# Side-chain replacements in a minibinder against a GST N-terminal domain-containing protein

Target, a GST N-terminal domain-containing protein: MIFEGLRWIIGRGVLAYEKMTAPEAPVYSMEQQAAIDAQTQGLALYEFKACPFCMKVRQEFRRKGLNVELRDARRNPAWGDELREEGGKYQTPCLKITSGDGQVEWLYESNDIIDWLGENIVIQA

Starting binder, 79 residues: SLPDDAGLSPEERAEAVAAMLAEFSPEDQAKIEAQGTIFGNAAIAAERNGGDPALLRVAVRELVALMDLMERLREEARR

Folding the sequences together gives this model.
């Protein structure tokens, strides 16, 4: 009985924690931000909003100043179906990486996504 | 003002948590729900006391513990 209400509280808690702990956004020039955006335009994060693993990735986007499309796979059935069928499993977070030649990679696991961002997105001072 | 915290209803938030929990074994789900209960009680206590900062810090600590537990259990399940 109480467990259903606790799931509501847990979801709210995760989102409140994300807001409370949001890192300060970096300040980039327009030229710097455009160079970053050129690298992230092929990325989309399939996510659930109240998922702590997804929160971890969203916070990394904020910390680095990355503009990445967020696709709520729970609330949008088309994105959920795509994640399940094209990505291979209905699990979040998952980063869909579309390269310049149109090839698609589906990268699961928050820590692997964060490592990928550090290795592949160049932020020049 | 906060949206329903990222534009979700309370029910939608609960369903998202439930969907994520379904990835864990029944044994691991029970561990997560036990820690979730500790967090929930701390959060309720803080709310009942007007958001007392000391009680809020306890609730935040228990939420962090919950998230750490979930990460450890997911990692162990992949081995």
């Amino acid at each position: 009985m109480i467990f259903e209400g606790l799931r509501w509280i847990i979801g709210r808690g995760v989102l409140a924690y994300e807001k409370m702990t949001a890192p300060e956004a970096p300040v980039y020039s327009m030229e710097q931000q455009a160079a970053i955006d050129a690298q992230t335009q092929g990325l989309a994060l399939y996510e659930f909003k109240a998922c702590p693993f997804c929160m971890k990735v969203r916070q990394e986007f904020r910390r680095k100043g990355l503009n990445v499309e967020l696709r709520d796979a729970r609330r949008n059935p088309a994105w959920g179906d795509e994640l399940r069928e094209e990505g291979g499993k209905y699990q979040t977070p998952c980063l869909k990486i579309t390269s310049g030649d149109g090839q698609v990679e589906w990268l699961y696991e928050s820590n692997d996504i964060i490592d990928w961002l550090g290795e592949n997105i160049v932020i020049q001072a | 003002s906060l949206p329903d915290d990222a534009g979700l209803s309370p029910e939608e938030r609960a369903e998202a948590v439930a969907a994520m929990l379904a990835e864990f074994s029944p044994e691991d789900q029970a561990k997560i729900e036990a820690q979730g209960t500790i967090f929930g009680n701390a959060a309720i206590a803080a709310e009942r006391n007007g958001g007392d900062p000391a009680l809020l810090r306890v609730a935040v600590r228990e939420l962090v513990a919950l998230m750490d537990l979930m990460e450890r259990l997911r990692e162990e399940a992949r081995r």

The site includes a largely hydrophobic target helix bearing Trp8, Ile10 and Tyr17, a nonpolar patch at target Pro52 and Phe53, and target loops carrying Phe48, Arg74 and Arg75. The binder meets these surfaces with three helices. All structures and binding effects described here are computed, not measured. Each mutant is made from the current lead, the best design up to that point, and compared with it. Residues belong to the binder unless assigned to the target.

## The target helix and the loop rim

The first mutant has isoleucine in place of Phe39, a helix 2 residue that rests against target Ile9 and Ile10. Predicted affinity is lower. No reliable pose emerges, so the idea that a smaller, branched side chain fits less well than the ring is tentative.

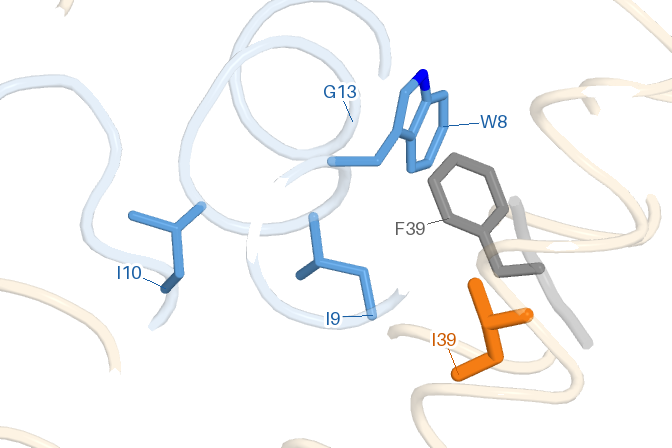
Isoleucine (orange) in place of Phe39 (gray), with target Trp8, Ile9, Ile10 and Gly13 (blue). The close-ups each come from a single predicted structure, whose polar contacts are dashed; only those that persist from model to model count as bonds in the text.

Three replacements come together: aspartate in place of Ala19, tyrosine in place of Gly36 and arginine in place of Ala77. Ala19 contacts target Phe48, Gly36 grazes target Leu6 and Ile10, and Ala77 has no steady partner. The mutant ranks far higher and becomes the current lead. In a shifted pose, Asp19 adds a salt bridge to target Arg74, while Tyr36 meets target Ile10, Val14 and Pro52 and hydrogen-bonds to the backbone of target Ala50. Arg77 remains unengaged, and Phe39 moves to target Val14 and Tyr17. No single replacement can be credited.

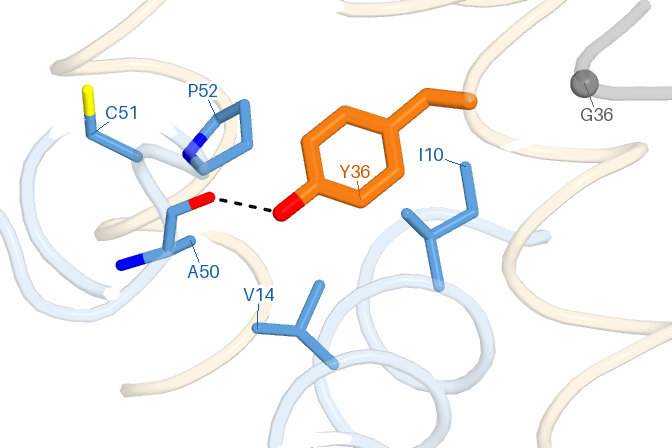
Tyrosine in place of Gly36, with target Ile10, Val14, Ala50, Cys51 and Pro52.

On helix 3, glutamine in place of Ala59 alters a contact with target Tyr17. Predicted affinity is far lower. Gln59 still touches that ring, but Ile44, Ala46 and Glu47 lose contacts along the target helix, suggesting that the longer side chain disturbs a close fit.

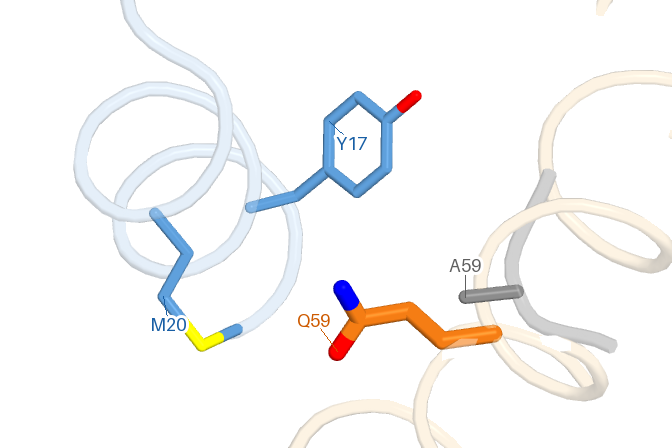
Glutamine in place of Ala59, beside target Tyr17 and Met20.

Threonine in place of Glu23 changes a loop residue that only brushes target Tyr90 and Gln91. This mutant ranks far lower. Its pose is uncertain, and the faint original contacts do not explain the loss.

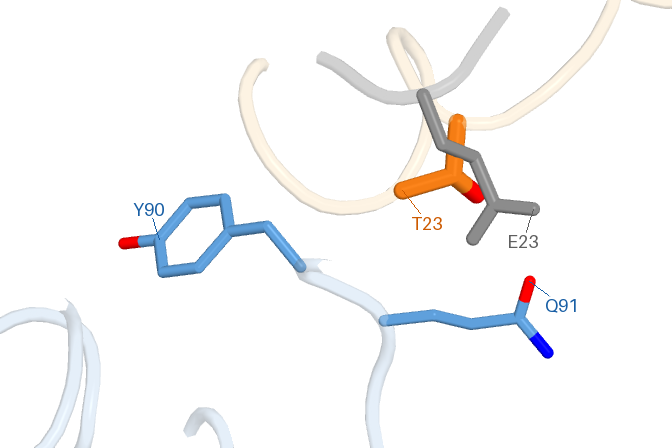
Threonine in place of Glu23, near target Tyr90 and Gln91.

Methionine in place of Tyr36 exchanges the side chain that reaches target Ile10, Val14, Pro52 and the Ala50 backbone. The result is a much lower predicted affinity. Met36 retains only target Ile10, so it may take up room without supplying the ring's packing or hydrogen bond.

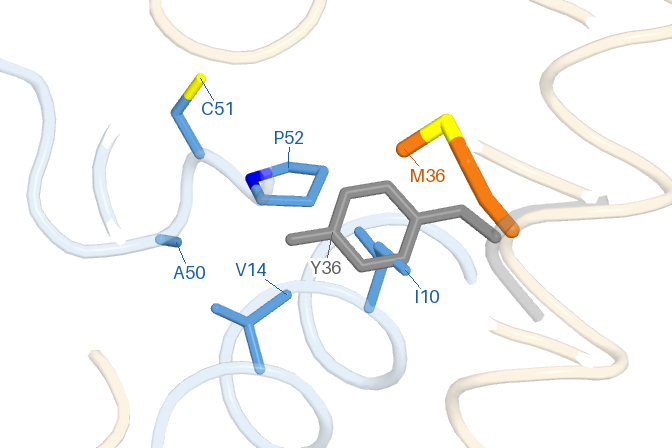
Methionine in place of Tyr36, with target Ile10, Val14, Ala50, Cys51 and Pro52.

## Around target Ala50 and the neighboring helix

The next mutant carries aspartate in place of Ala16, which lightly touches target Ala50 from helix 1. It ranks higher and is carried forward. Asp16 lies against target Phe48 and Ala50, hydrogen-bonds to the backbone of target Lys49 and Ala50, and forms a salt bridge with target Arg75. A short carboxylate probably suits this spot because it can engage backbone amides and a positive charge at once.

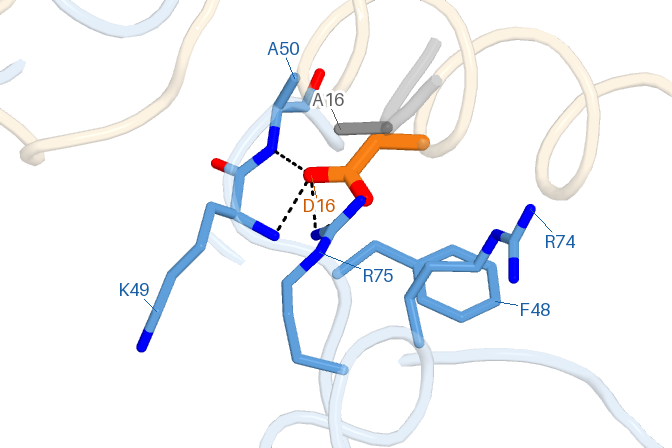
Aspartate in place of Ala16, among target Phe48, Lys49, Ala50, Arg74 and Arg75.

Tryptophan in place of Phe39 enlarges the ring that now lies over target Gly13, Val14 and Tyr17. Predicted affinity is far lower. Trp39 leaves target Gly13 and extends to target Pro52 and Met55, while Leu56 loses target Tyr17 and Thr21. Together with the isoleucine result, this suggests a preference for phenylalanine's particular shape.

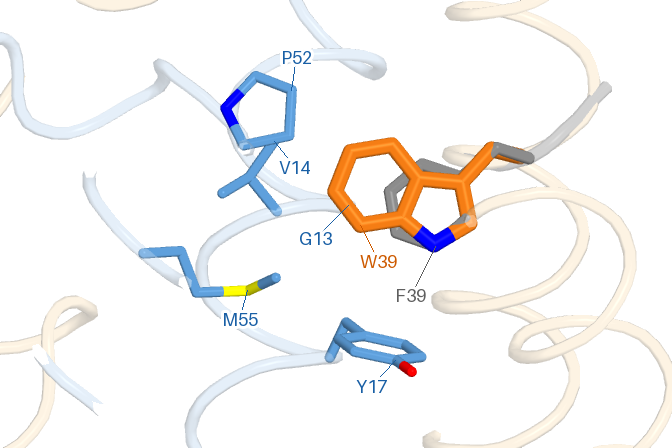
Tryptophan in place of Phe39, with target Gly13, Val14, Tyr17, Pro52 and Met55.

Glycine in place of Tyr36 restores the starting residue where the tyrosine contacts target Ile10, Val14, Ala50 and Pro52. The rank is about the same, and the current lead keeps tyrosine. Gly36 scarcely reaches target Leu6 and Ile10, but the pose shifts, bringing binder Met20 and Phe24 onto target Phe53. Glycine may permit a compensating arrangement that methionine does not, although the methionine mutant also lacks Asp16. Tyrosine appears dispensable in this background.

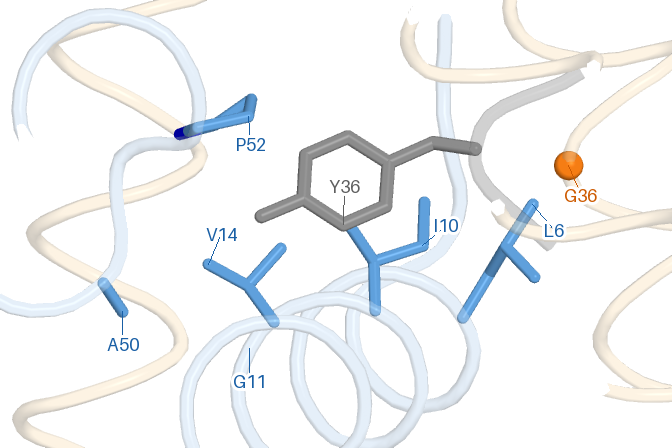
Glycine in place of Tyr36, with target Leu6, Ile10, Gly11, Val14, Ala50 and Pro52.

Another mutant combines valine in place of Pro10, aspartate in place of Arg13 and leucine in place of Phe39. Pro10 touches target Trp8; Arg13 hydrogen-bonds to that residue's backbone and contacts target Gly11, Arg12 and Leu15; Phe39 covers target Gly13, Val14 and Tyr17. The combination ranks far lower. It cannot be placed on the target with confidence. Shortening Arg13 and removing the ring at 39 are both plausible causes.

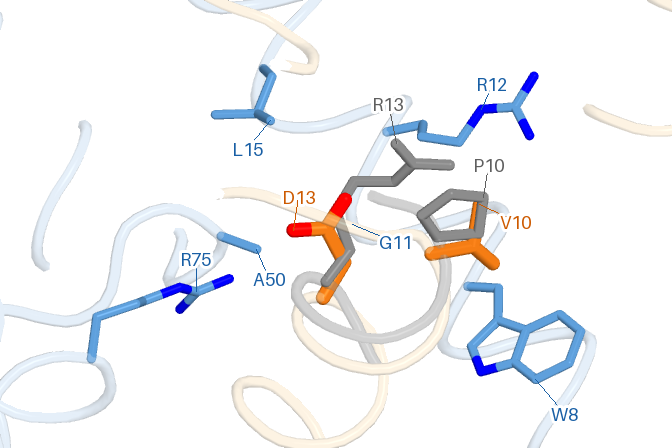
Aspartate in place of Arg13 and valine in place of Pro10, with target Trp8, Gly11, Arg12, Leu15, Ala50 and Arg75.

## The binder helices around target Tyr17 and Met20

Aspartate in place of Glu62 shortens a helix 3 residue with no consistent target contact. Predicted affinity is essentially unchanged, and the replacement is not kept. Asp62 also stays clear of the target and preserves the charge, which probably accounts for the indifference.

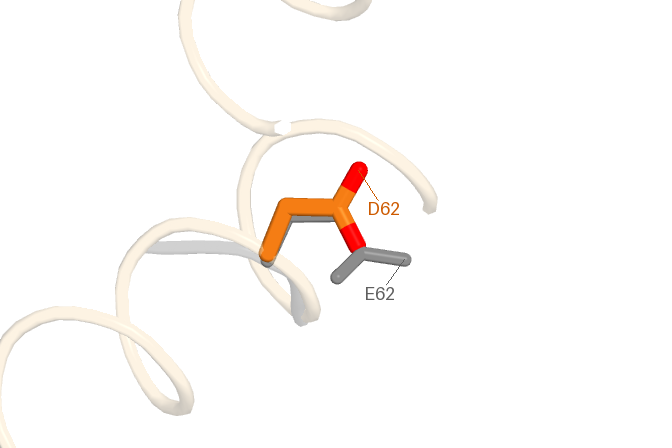
Aspartate in place of Glu62, with no target residue near enough to draw.

Glutamate in place of Ala46 changes the helix 2 surface that meets target Met20. The mutant ranks much lower. No dependable pose is available, but a long, charged side chain is likely a poor match for a close contact with methionine.

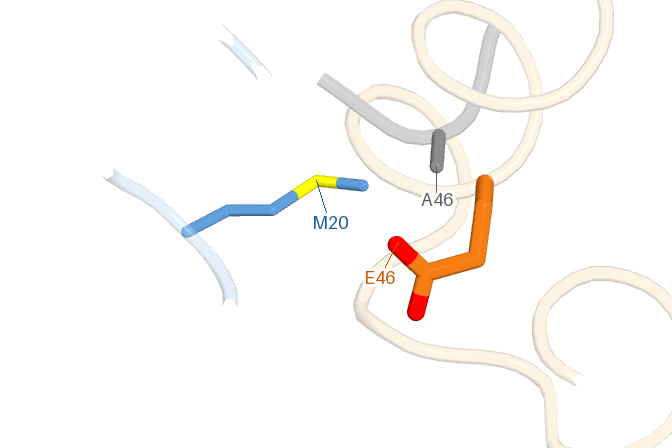
Glutamate in place of Ala46, beside target Met20.

Leucine in place of Val60 lengthens a side chain that leans on target Tyr17. Predicted affinity is higher, making this mutant the current lead. Leu60 only skims that tyrosine; elsewhere, binder Arg74 gains target Gln91 and Leu56 loses target Thr21. These contacts do not readily explain the gain, though leucine's greater helix propensity may contribute.

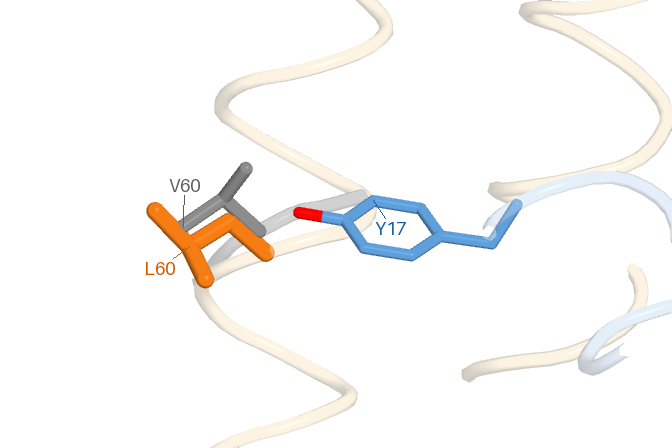
Leucine in place of Val60, beside target Tyr17.

Lysine in place of Pro10, glutamate in place of Asp19 and lysine in place of Leu63 are introduced together. Pro10 meets target Trp8, Asp19 engages target Phe48, Arg74 and Tyr90, and Leu63 sits against target Tyr17 and Met55. This mutant ranks far lower. Lys10 keeps its partner, but Glu19 lacks the salt bridge to target Arg74 and the hydrogen bond to target Tyr90, and Lys63 loses target Met55. The missing polar bonds or a charge in nonpolar surroundings could be responsible.

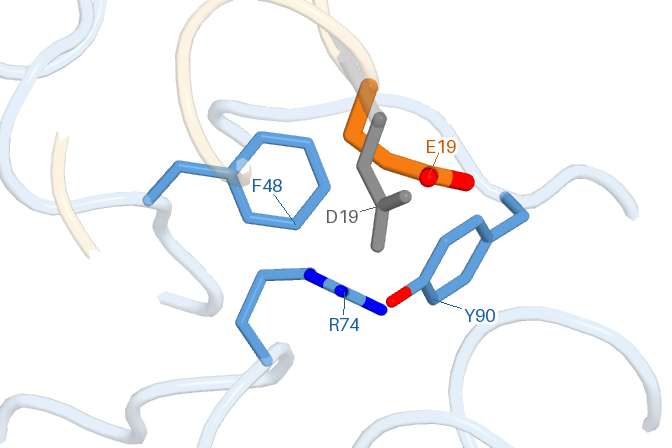
Glutamate in place of Asp19, with target Phe48, Arg74 and Tyr90.

Isoleucine in place of Glu47 changes a residue that forms a salt bridge with target Arg12 and touches target Met20. Predicted affinity is much lower. Ile47 contacts target Ala16 and Met20, but this nonpolar packing apparently fails to make up for the charge pair.

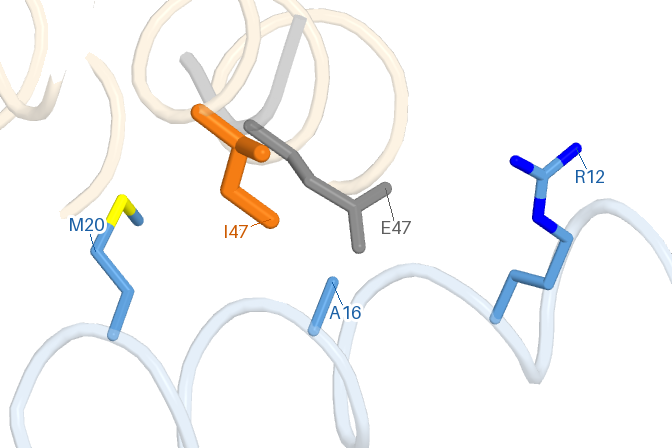
Isoleucine in place of Glu47, with target Arg12, Ala16 and Met20.

## The target's N-terminal region and arginine loop

One mutant has isoleucine in place of Glu11, threonine in place of Arg13 and lysine in place of Val17. Glu11 contacts target Trp8, Arg13 spans target Trp8, Gly11, Arg12 and Leu15, and Val17 meets target Ile10. It ranks lower. Ile11 has no lasting contact, Thr13 keeps only target Gly11, and Lys17 approaches target Arg7. Lost packing and charge repulsion may both contribute.

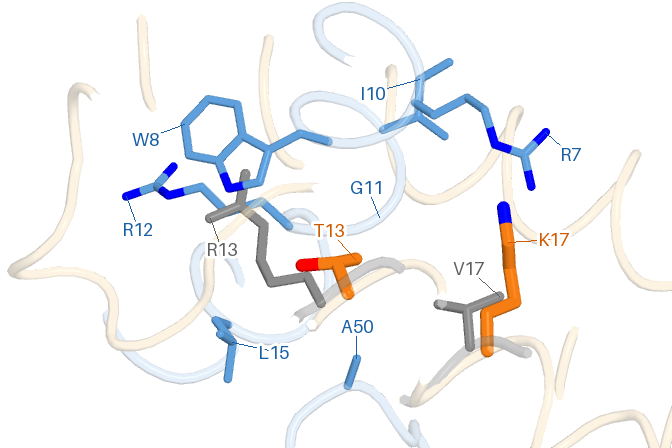
Threonine in place of Arg13 and lysine in place of Val17, with target Arg7, Trp8, Ile10, Gly11, Arg12 and Leu15.

Tyrosine in place of Glu12 alters a residue whose backbone hydrogen-bonds to target Arg75. Predicted affinity is lower. That bond survives and the ring rests on the arginine, but Arg13 loses its hydrogen bond to target Trp8, and Tyr36 leaves target Val14. These losses, or the removal of an acid near a basic loop, may outweigh the added contact.

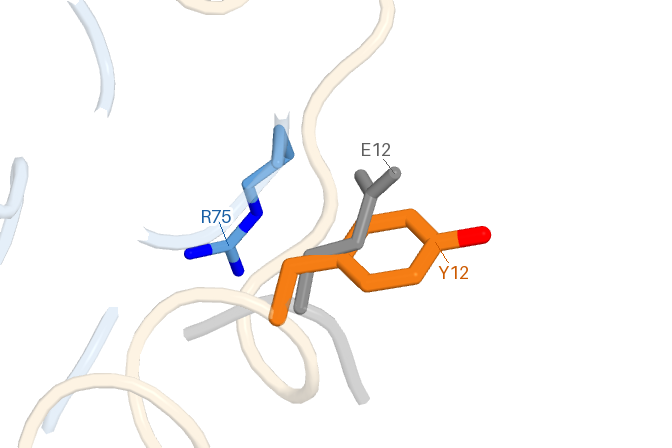
Tyrosine in place of Glu12, beside target Arg75.

Helix 2 next receives tryptophan in place of Glu33, isoleucine in place of Thr37 and isoleucine in place of Asn41. Between them, the original residues make only glancing contact with target Leu6, Ile9 and Ile10. The mutant ranks lower. The new side chains engage those residues more fully, and Trp33 reaches target Ile2. However, Glu15 loses its salt bridge to target Arg75, Arg13 loses its bond to target Trp8, and Glu11 nears target Glu4, so costs elsewhere may exceed the local benefit.

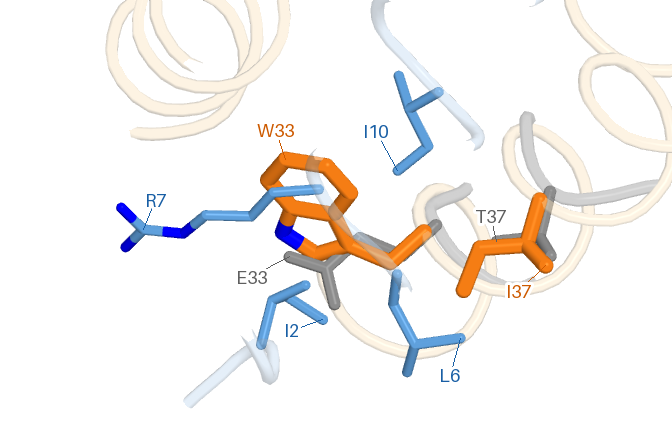
Tryptophan in place of Glu33 and isoleucine in place of Thr37, with target Ile2, Leu6, Arg7 and Ile10.

Valine in place of Leu2 affects an N-terminal loop residue without a stable partner. Predicted affinity is about the same, and the current lead stands. Val2 is modelled against target Glu18, Lys19, Ala22 and Arg62, but contacts from a presumably flexible tail may be worth little.

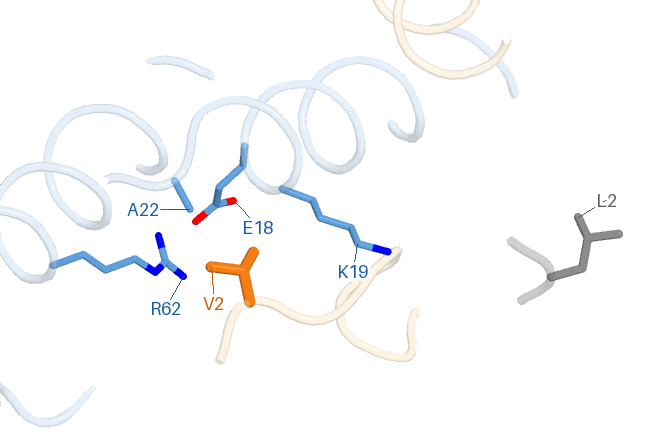
Valine in place of Leu2, with the old binder overlaid on the new pose, near target Glu18, Lys19, Ala22 and Arg62.

Tryptophan in place of Ser1 accompanies tyrosine in place of Asp19 and leucine in place of Met70. Ser1 has no regular contact, Asp19 touches target Phe48 and bonds to target Arg74 and Tyr90, and Met70 lies on target Phe53. This combination ranks far lower. The pose shifts, Trp1 stays unengaged, Tyr19 touches target Phe48 and Arg74 without the polar bonds, and Leu70 moves to target Pro52. Losing the aspartate is a plausible cause, though it is not isolated here.

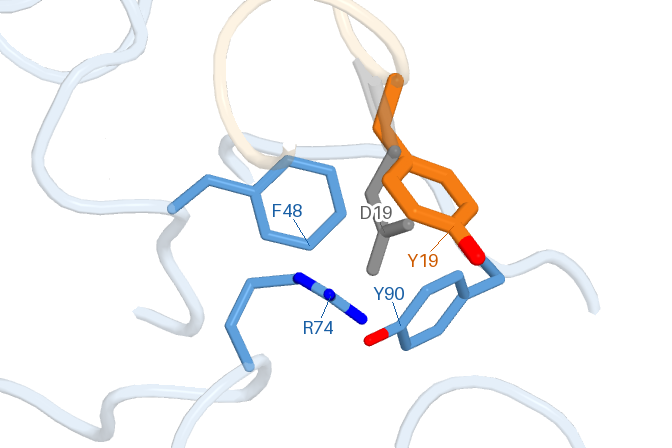
Tyrosine in place of Asp19, with target Phe48, Arg74 and Tyr90.

## The whole interface

The best design overall is: SLPDDAGLSPEERAEDVADMLAEFSPEDQAKIEAQYTIFGNAAIAAERNGGDPALLRVALRELVALMDLMERLREERRR

It carries Asp16, Asp19, Tyr36, Leu60 and Arg77. Its predicted affinity is far higher than that of the starting binder, and its interface is modelled with confidence.

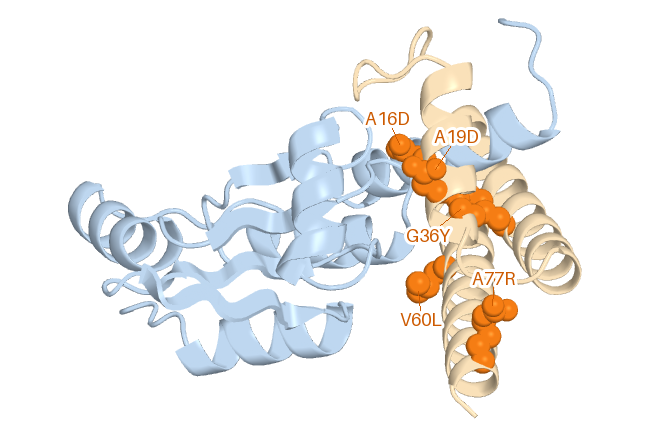
The whole complex, with the target pale blue, the binder pale orange and side chains that differ from the start as orange spheres.

The predictions favor acidic side chains on helix 1 facing target Arg74 and Arg75. Asp16 has the clearest support, pairing a salt bridge with hydrogen bonds to the target backbone. Glu12 is preferred to tyrosine, and Glu15 and Asp19 add salt bridges, although the evidence for Asp19, like that for Arg13 beside target Trp8, comes from combined replacements.

Along the target helix, the predictions favor phenylalanine at 39, small residues at 46 and 59, and glutamate at 47 opposite target Arg12. Leucine is preferred to valine at 60, and glutamate to threonine at 23, despite sparse contact. Position 36 accepts tyrosine or glycine, in different poses, while methionine is disfavored. Nonpolar Leu63, Leu66, Met67 and Met70 cover target Tyr17, Pro52, Phe53 and Met55, though none is tested alone. The predictions argue against long polar side chains at the close alanine contacts, against trading salt bridges for hydrophobic surface, and against adding bulk that disturbs contacts elsewhere.